# A minibinder along a strand of the RcoM 2 LytTR-type domain

The surface covered by this binder consisted of a β-strand, the basic loop leading into it, and a neighbouring hydrophobic patch bordered by a helix. It belonged to the HTH LytTR-type domain of RcoM 2, a heme-containing, CO-sensing transcriptional regulator from Paraburkholderia xenovorans. All structures and binding outcomes described here were computed predictions, and none was measured.

Target sequence: IPVYRKSRVILIDLKDIVRFQGDGHYTTIVTKDERYLSNLSLADLELRLDSSVYLRVHRSHIVSLPYAVELVKLDESVNLVMDDAEQTQVPVSRSRTAQLKELLGV

Starting minibinder, 87 residues: MSEAMEEFLERLREALVERLREAVGGGKLNKLILVSYEFPDGSELTNIIKVQEENPVEVSEEKVEEISEELAERTSELFDEFIRENQ

Predicted complex (target, then binder):
């Protein structure tokens, strides 16, 4: 049987990444055009990413601040609208709302 | 993950970052490198290698594809070597 080892290398420009979403065993990397899966946890990604650009806003979400569109206030909760293809609303934990507002200049 | 695999992944990171920088003419980079390798039993290892620097050089989509293919070939070579050394 021939030895078949398939490797793939995908270069994802950091400026193209809108957000990361954790779904248990995997993290989805979301760009404007495509989605990629990774075995790295959000905690691991948070350690590797520049926190002034990529902010963990919720236990299941890291967002790219340049892609943040607006904050939506629903009663006592805050969601962040992202500039991805679906214009996803990402929940923001209460402990992260003040930091997020400061970084966005609001 | 074993100590040998961890050391190998660090060496892989260094080799891929070096090749990427050479491919873009020594310019600064702001990229996330997603590397996957499929073992013969169908299992897959996925690792992310972050390269982030100030004032990165923009690269065309055609150049990105060329680099990705080169890095994938290099990744396969390094995994083959690692497997041989650890038999």
């Amino acid at each position: 049987i021939p030895v078949y080892r398939k490797s793939r290398v995908i270069l994802i420009d950091l400026k193209d990444i809108v957000r990361f979403q954790g779904d248990g065993h995997y993290t989805t990397i979301v760009t404007k055009d495509e989605r990629y899966l990774s075995n790295l946890s959000l905690a691991d990604l948070e350690l590797r990413l520049d926190s002034s650009v990529y902010l963990r806003v919720h236990r299941s979400h890291i967002v790219s601040l340049p892609y943040a569109v607006e904050l939506v206030k629903l009663d006592e909760s805050v969601n962040l609208v992202m500039d991805d293809a679906e214009q996803t609303q990402v929940p923001v934990s209460r402990s992260r709302t003040a930091q997020l507002k400061e970084l966005l200049g609001v | 993950m074993s100590e040998a695999m961890e050391e190998f992944l660090e060496r892989l990171r260094e080799a891929l970052v070096e090749r990427l920088r050479e491919a873009v003419g020594g310019g600064k980079l702001n990229k996330l490198i997603l590397v996957s390798y499929e073992f013969p039993d169908g299992s897959e290892l996925t690792n992310i290698i972050k390269v982030q620097e100030e004032n990165p050089v923009e690269v065309s989509e055609e150049k990105v594809e060329e680099i990705s293919e080169e890095l994938a070939e290099r990744t396969s070579e390094l995994f083959d070597e690692f497997i041989r050394e650890n038999q």

Each variant was made from the best design up to that point, called the parent. Target residues are labelled as such, and all others belong to the binder.

## Ile48Pro

Ile48 lay in the binder's second strand and had no assignable contacts, because the starting design could not be placed reliably on the target. Replacing it with proline rendered the binder far stickier in the prediction, and this variant became the parent.

The complex now had a defined arrangement, with Pro48 resting against target Leu40 and Arg48. The compact ring probably suited this largely nonpolar spot, and its restricted backbone may have helped shape the strand.

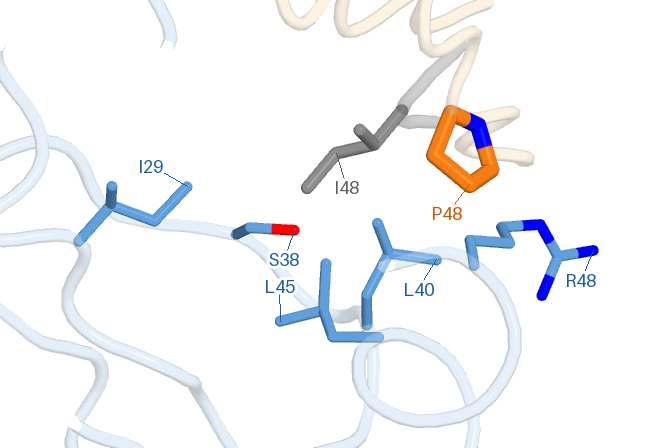
Ile48Pro near target Leu40, Leu45 and Arg48, with the old side chain in gray, the new one in orange and target residues in blue. Dashes in these pictures mark polar contacts in a single prediction; only those that persist from model to model count as bonds in the text.

## Gln52Arg

Further along the second strand, Gln52 leaned on target Leu14. Arginine here lowered predicted affinity sharply, and the parent was kept. No reliable binding arrangement remained, so contacts could not explain the loss, though a longer, charged side chain may have been awkward beside the leucine.

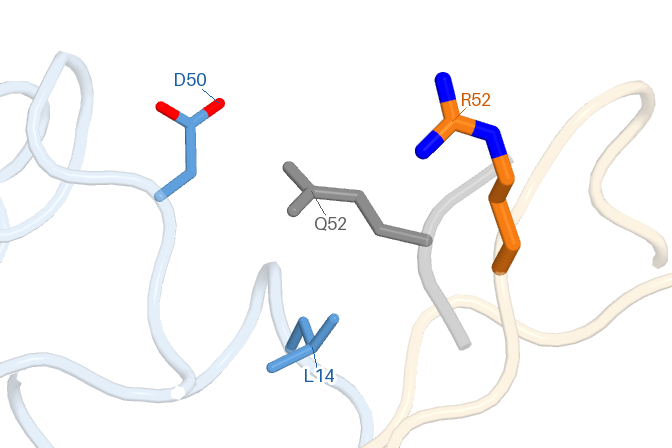
Gln52Arg, overlaid on the parent's pose, beside target Leu14 and Asp50.

## Val64Lys

Val64, in the second helix, was in contact with target Leu11. The lysine variant looked like a large step backward in the prediction and was dropped. It too lacked a dependable placement, probably because a charge had been put where a small hydrophobic group covered the leucine.

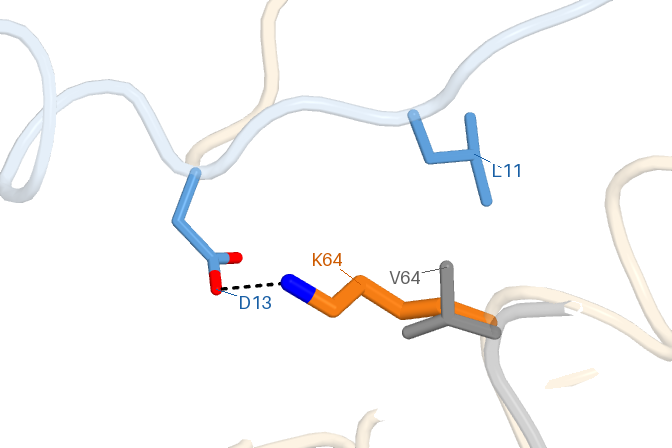
Val64Lys with target Leu11 and Asp13.

## Lys31Phe/Leu34Ser/Ser36Phe

In the first strand, Lys31 formed a salt bridge with target Asp13, while Leu34 and Ser36 paired through their backbones with target Ile10 and Arg8. Together, the replacements left the modelled binder less sticky, and the parent stayed.

The backbone pairing survived. Phe31 lay across target Leu11, Ile12 and Asp13, Ser34 met target Leu40, and Phe36 reached target Arg8 and Asn39. However, the salt bridge went, and Ile33 and Val35 came away from target Leu11 and Val9. The new packing may have displaced better packing, though no single replacement could be blamed.

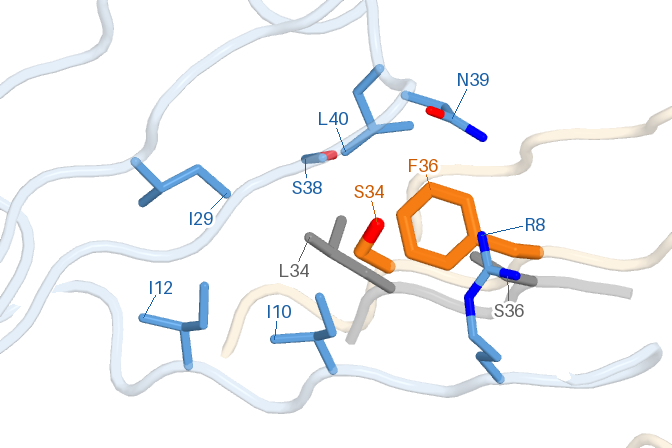
Leu34Ser/Ser36Phe among target Arg8, Ile10, Asn39 and Leu40.

## Ser36Glu

Ser36 engaged target Arg8 only through a main-chain hydrogen bond. Glutamate at this position greatly lowered computed affinity and was not retained.

Glu36 kept that bond and added both packing and a salt bridge with the arginine, so the contacts did not account for the result. One possibility is that confining a larger, charged group cost more in lost hydration than the ion pair returned.

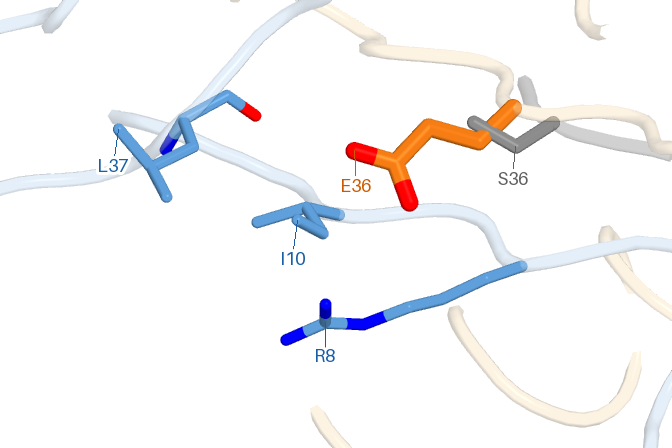
Ser36Glu with target Arg8, Ile10 and Leu37.

## Ser36Asp/Ser68Gly/Leu71Trp

Ser36 paired with target Arg8, while in the second helix Ser68 grazed target Val9 and Leu11, and Leu71 sat against that valine. This variant looked like a major setback for predicted binding and was discarded.

It had no trustworthy docked position. A carboxylate beside the paired strands, a helix-weakening glycine and a bulky tryptophan could each have contributed.

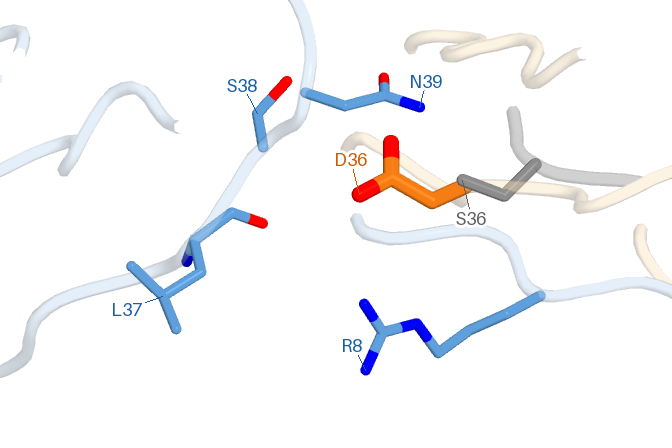
Ser36Asp, overlaid on the parent's pose, near target Arg8, Leu37, Ser38 and Asn39.

## Leu34Ile/Thr46Ser/Pro48Tyr

Leu34 paired with target Ile10, Thr46 hydrogen-bonded to target Asn39 and touched target Leu40, and Pro48 lay against target Leu40 and Arg48. With these replacements the binder was predicted to be less sticky, so the parent stood.

Ile34 gained contact with target Ile29 and Leu40. Tyr48 kept the proline's partners, reached target Leu45 and bonded to the backbone of target Asp44, whereas Ser46 only brushed target Asn39. The tyrosine's wider reach apparently did not offset the combined changes, which included losing the proline's rigidity.

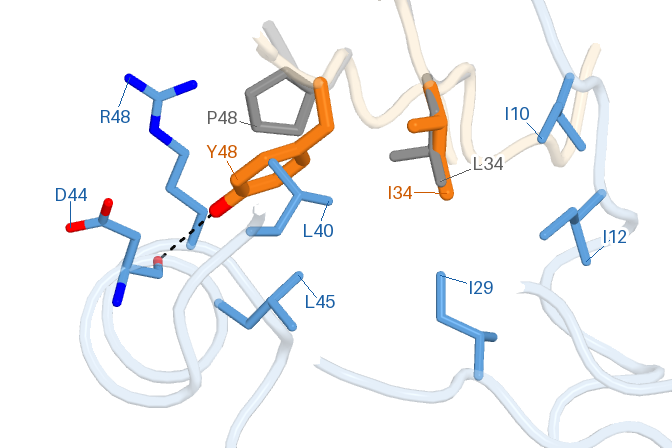
Leu34Ile/Pro48Tyr with target Ile29, Leu40, Asp44, Leu45 and Arg48.

## Lys31Leu/Glu38Arg/Asn47His

Lys31 was salt-bridged to target Asp13, Glu38 paired with the backbone of target Lys6, and Asn47, in the second strand, had no persistent partner. The combination raised predicted affinity, and all three replacements joined Pro48 in the new parent.

Leu31 made only glancing contact with target Ile12, Asp13 and Leu14, as did His47 with target Arg48. Arg38 kept the backbone bond, and Leu32 newly reached target Phe20. That packing may have helped, as may better strand propensity, but the credit could not be divided among the replacements.

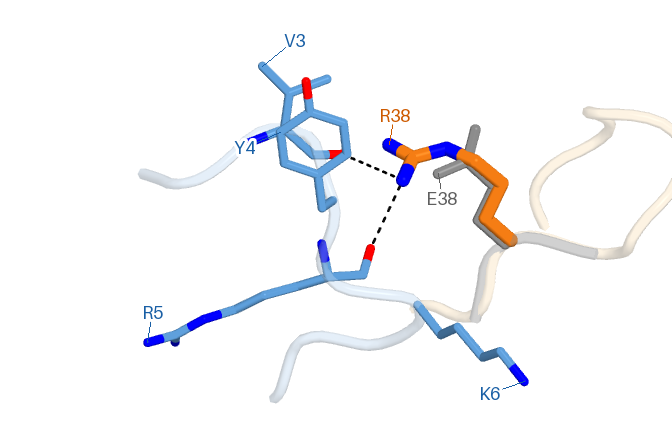
Glu38Arg beside target Val3, Tyr4, Arg5 and Lys6.

## Thr46Pro

In the new parent, Thr46 of the second strand rested on target Leu40. The proline variant looked like a step backward in the calculation and was set aside.

Pro46 touched target Asn39 as well as the leucine, but Val35 lost target Val9 and Glu58 came near the like charge of target Asp13. A backbone restraint here may have shifted the binder unfavourably.

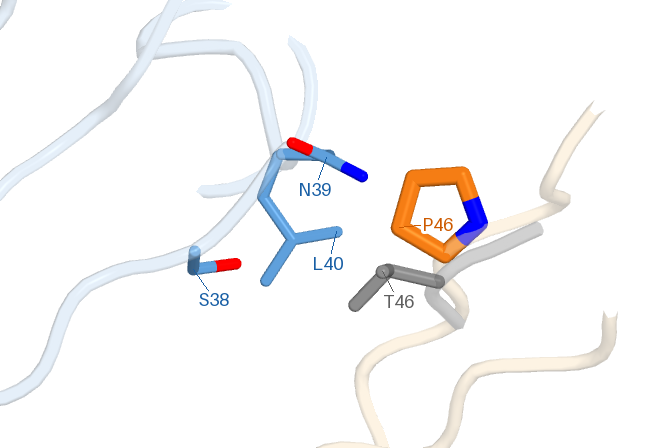
Thr46Pro with target Ser38, Asn39 and Leu40.

## Ser76Asp

Ser76, in the second helix, hydrogen-bonded to target Ser7. Aspartate left the modelled binder about as sticky as before, and the parent was unchanged.

Asp76 bonded to both the side chain and backbone of that serine and formed a salt bridge with target Arg5, while Ala72 lost target Arg8. These changes may have cancelled, and ion pairs exposed to water often contribute little.

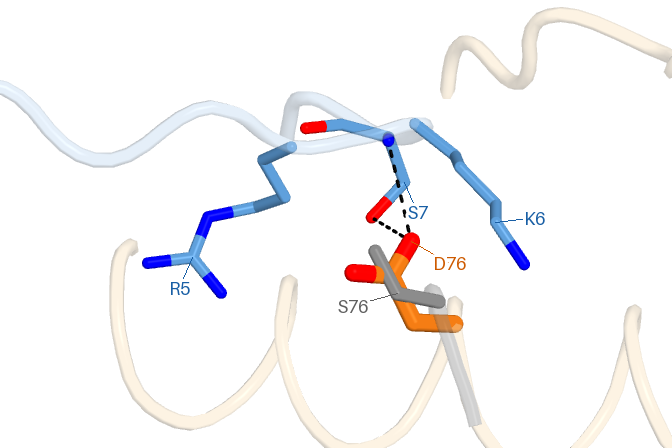
Ser76Asp beside target Arg5, Lys6 and Ser7.

## Leu34Ala/Ser36Glu/Ser68Gly

Leu34 paired with target Ile10 and touched target Ile12, Ser36 paired with target Arg8, and Ser68 skimmed target Val9 and Leu11. Changing all three lowered expected affinity, and none was kept.

Ala34 traded target Ile12 for target Leu40, and Gly68 remained marginal. Glu36 again bridged to target Arg8, also bonding to target Ser38 and Asn39, while Val35 lost target Val9. Its earlier result made the glutamate a plausible culprit, although its effect was not isolated here.

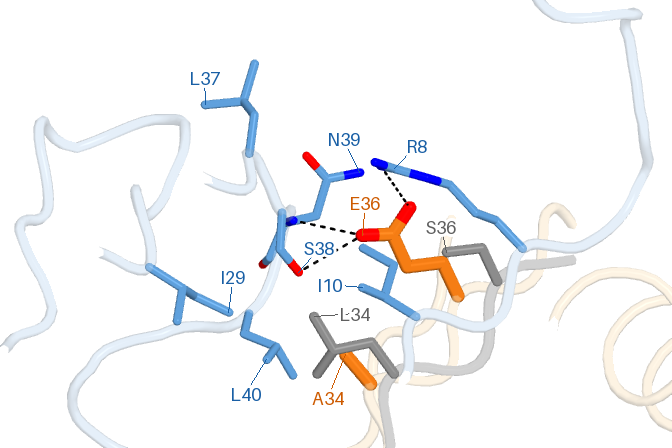
Leu34Ala/Ser36Glu among target Arg8, Ile10, Ser38, Asn39 and Leu40.

## Ile33Leu/Ser36Lys/Glu69Lys

On the first strand, Ile33 contacted target Leu11 and Ser36 paired with target Arg8; on the second helix, Glu69 just reached target Arg5. This variant looked like a loss for predicted binding, and the parent remained.

Leu33 added target Val9, and Lys36 lay against target Ile10 while bonding to the backbone of target Leu37. Lys69 found no lasting partner, and Leu32 lost target Phe20. The result was consistent with position 36 disfavouring long side chains of either charge, without proving it.

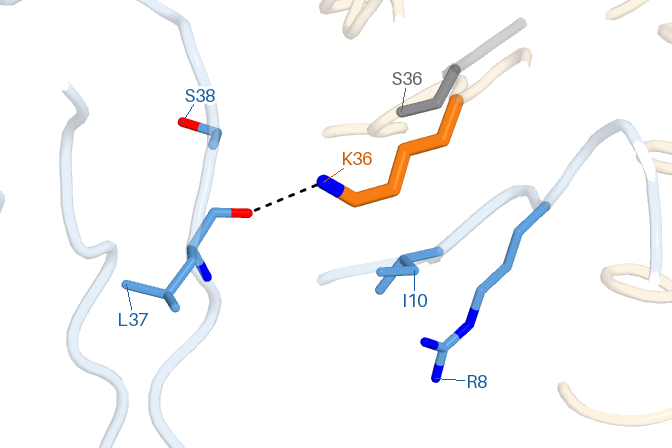
Ser36Lys with target Arg8, Ile10, Leu37 and Ser38.

## Leu34Phe/Pro48Ser/Leu71Ile

The side chain of Leu34 met target Ile12, Pro48 met target Leu40 and Arg48, and Leu71 met target Val9. The replacements rendered the binder far less sticky in the prediction and were dropped.

Phe34 spread over target Ile12, Ile29, Leu40 and Leu45, and Ile71 held the valine. Ser48, however, scarcely reached the proline's partners, and Lys50 stopped packing against target Arg48. Removal of the proline was a likely contributor.

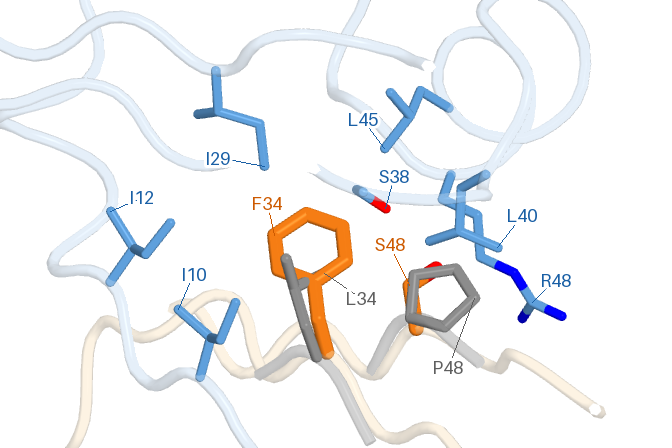
Leu34Phe/Pro48Ser among target Ile12, Ile29, Leu40, Leu45 and Arg48.

## Pro48Val

Pro48, seated against target Leu40 and Arg48, was next replaced alone. Valine lowered computed affinity, so proline stayed.

Val48 touched the same residues, and Leu34 gained target Ile29. With no contact lost, the proline's advantage seemed to lie in its ring shape or backbone geometry.

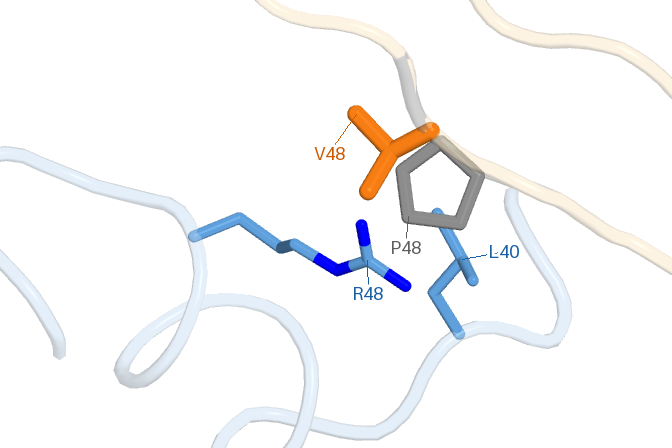
Pro48Val against target Leu40 and Arg48.

## Ser36Gly

This replacement removed the side chain of Ser36, whose backbone paired with target Arg8. In the prediction, the variant looked like a wash, and serine was retained.

Gly36 preserved the pairing, and Glu69 picked up a salt bridge with target Arg5. The serine hydroxyl thus appeared dispensable, suggesting that this position worked mainly through its backbone.

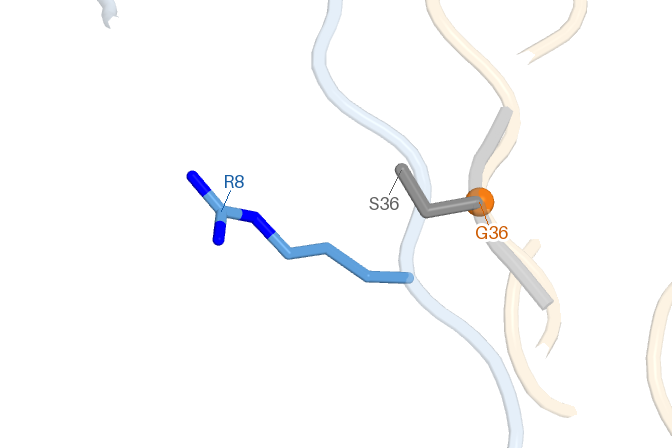
Ser36Gly opposite target Arg8.

## Asn30Glu/Thr46Leu/Lys50Pro

Asn30, in the first strand, paired with and leaned on target Leu14. In the second, Thr46 touched target Leu40, while Lys50 lay against target Leu14 and Arg48 and bonded to the arginine's backbone. The replacements made the modelled binder less sticky and were not carried forward.

Glu30 kept only the backbone pairing, Leu46 shifted to target Leu37, Ser38 and Asn39, and Pro50 met target Arg48 and Leu49 without the hydrogen bond. Pro48 also lost the arginine, suggesting that the second strand had settled less favourably.

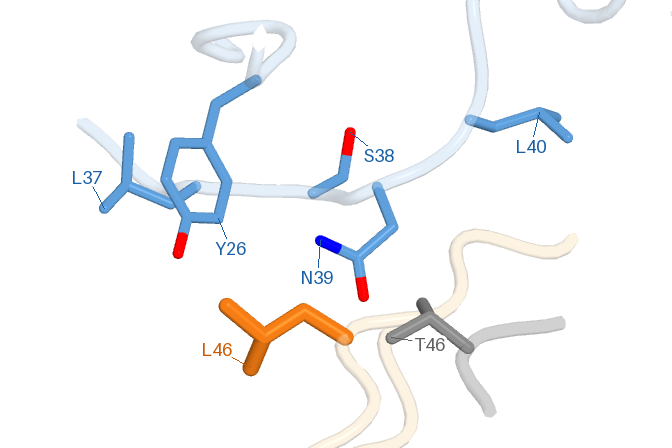
Thr46Leu near target Tyr26, Leu37, Ser38, Asn39 and Leu40.

## Leu32Phe/Gln52Arg/Ser68Asp

Leu32, in the first strand, paired with target Ile12 and nestled among target Leu14, Ile17 and Phe20. Gln52 touched target Leu14, and Ser68 grazed target Val9 and Leu11. This set lowered predicted affinity steeply, leaving the parent in place.

Phe32 kept the leucine's partners, Arg52 added a salt bridge to target Asp50, and Asp68 only brushed the valine. Packing was lost between Val35 and target Val9, and between Lys50 and target Arg48. Arg52 was suspect from its earlier result, but the added bulk at 32 or charge at 68 could also have mattered.

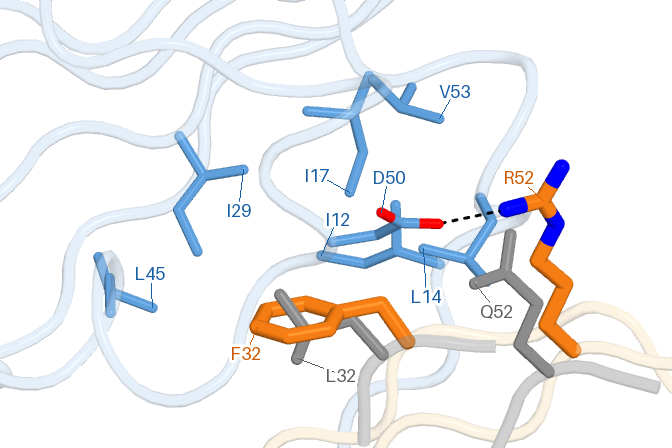
Leu32Phe/Gln52Arg with target Ile12, Leu14, Ile17 and Asp50.

## Val35Trp/Arg38Glu/Glu58Asp

In the first strand, Val35 sat against target Val9 and Arg38 paired with target Lys6; the loop residue Glu58 had no regular partner. The variant looked about level with the parent in computed binding and did not replace it.

Trp35 hydrogen-bonded to target Ser7, Glu38 kept the pairing, and Asp58 approached the like-charged target Asp13. Glu44 gained a salt bridge with target Arg8, while the second helix gave up contacts with target Ser7 and Leu11. Gains and losses may have balanced, and arginine at 38 was apparently not essential in this setting.

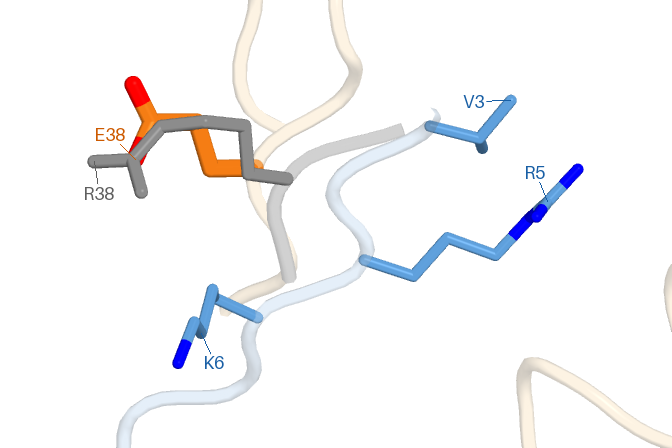
Arg38Glu beside target Val3, Arg5 and Lys6.

## Pro48Ile

Pro48, in contact with target Leu40 and Arg48, was changed back to isoleucine. The binder was predicted to become less sticky, and the parent was kept.

Ile48 touched both residues and added a hydrogen bond from its backbone to the arginine, so the contacts offered no explanation. As with valine, a branched hydrophobic residue seemed unable to reproduce the proline's geometry.

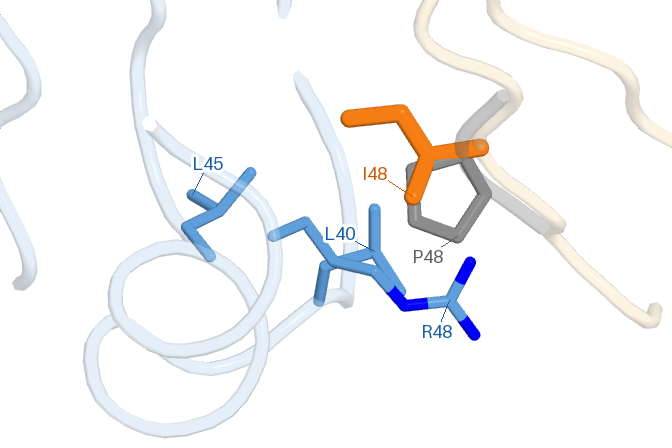
Pro48Ile with target Leu40, Leu45 and Arg48.

## Ile48Pro/Lys31Leu/Glu38Arg/Asn47His and what the target favoured

The best design carried these four replacements. It was predicted to bind far better than the starting design, with a confidently modelled interface.

Final sequence: MSEAMEEFLERLREALVERLREAVGGGKLNLLILVSYRFPDGSELTHPIKVQEENPVEVSEEKVEEISEELAERTSELFDEFIRENQ

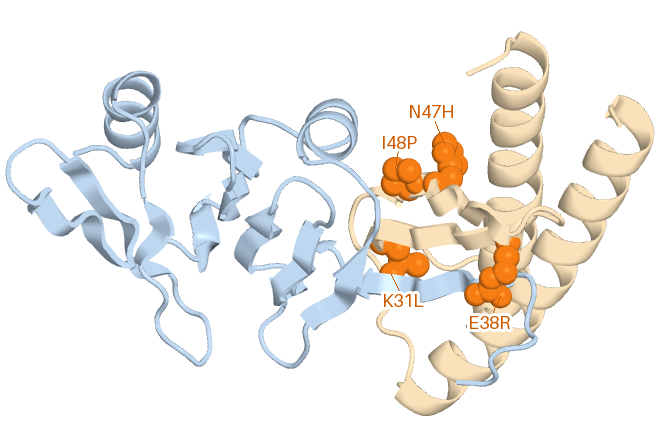
The whole final complex, with the target in pale blue, the binder in pale orange and side chains that differ from the start as orange spheres.

The predictions favoured a binder that paired with the target's strand, using the backbones of residues 30, 32, 34, 36 and 38 opposite target Leu14, Ile12, Ile10, Arg8 and Lys6. Aliphatic side chains surrounded this seam: Leu32 against target Leu14, Ile17 and Phe20; Leu34 against target Ile12; Val35 and Leu71 against target Val9; and Leu20, Ile33, Val64 and Ile67 around target Leu11. At the polar end, Ser76 bonded to target Ser7 and Asp80 formed a salt bridge with target Lys6.

The clearest predicted preferences were for proline at 48, against target Leu40 and Arg48, and for a small residue, serine or glycine, at 36. Position 76 accepted serine or aspartate. The predictions argued against lysine at 64, arginine at 52, glutamate at 36 and proline at 46. Extra salt bridges and broader aromatic contacts brought no computed gain in the variants that had them, so the favoured design was one that preserved backbone pairing and compact hydrophobic packing.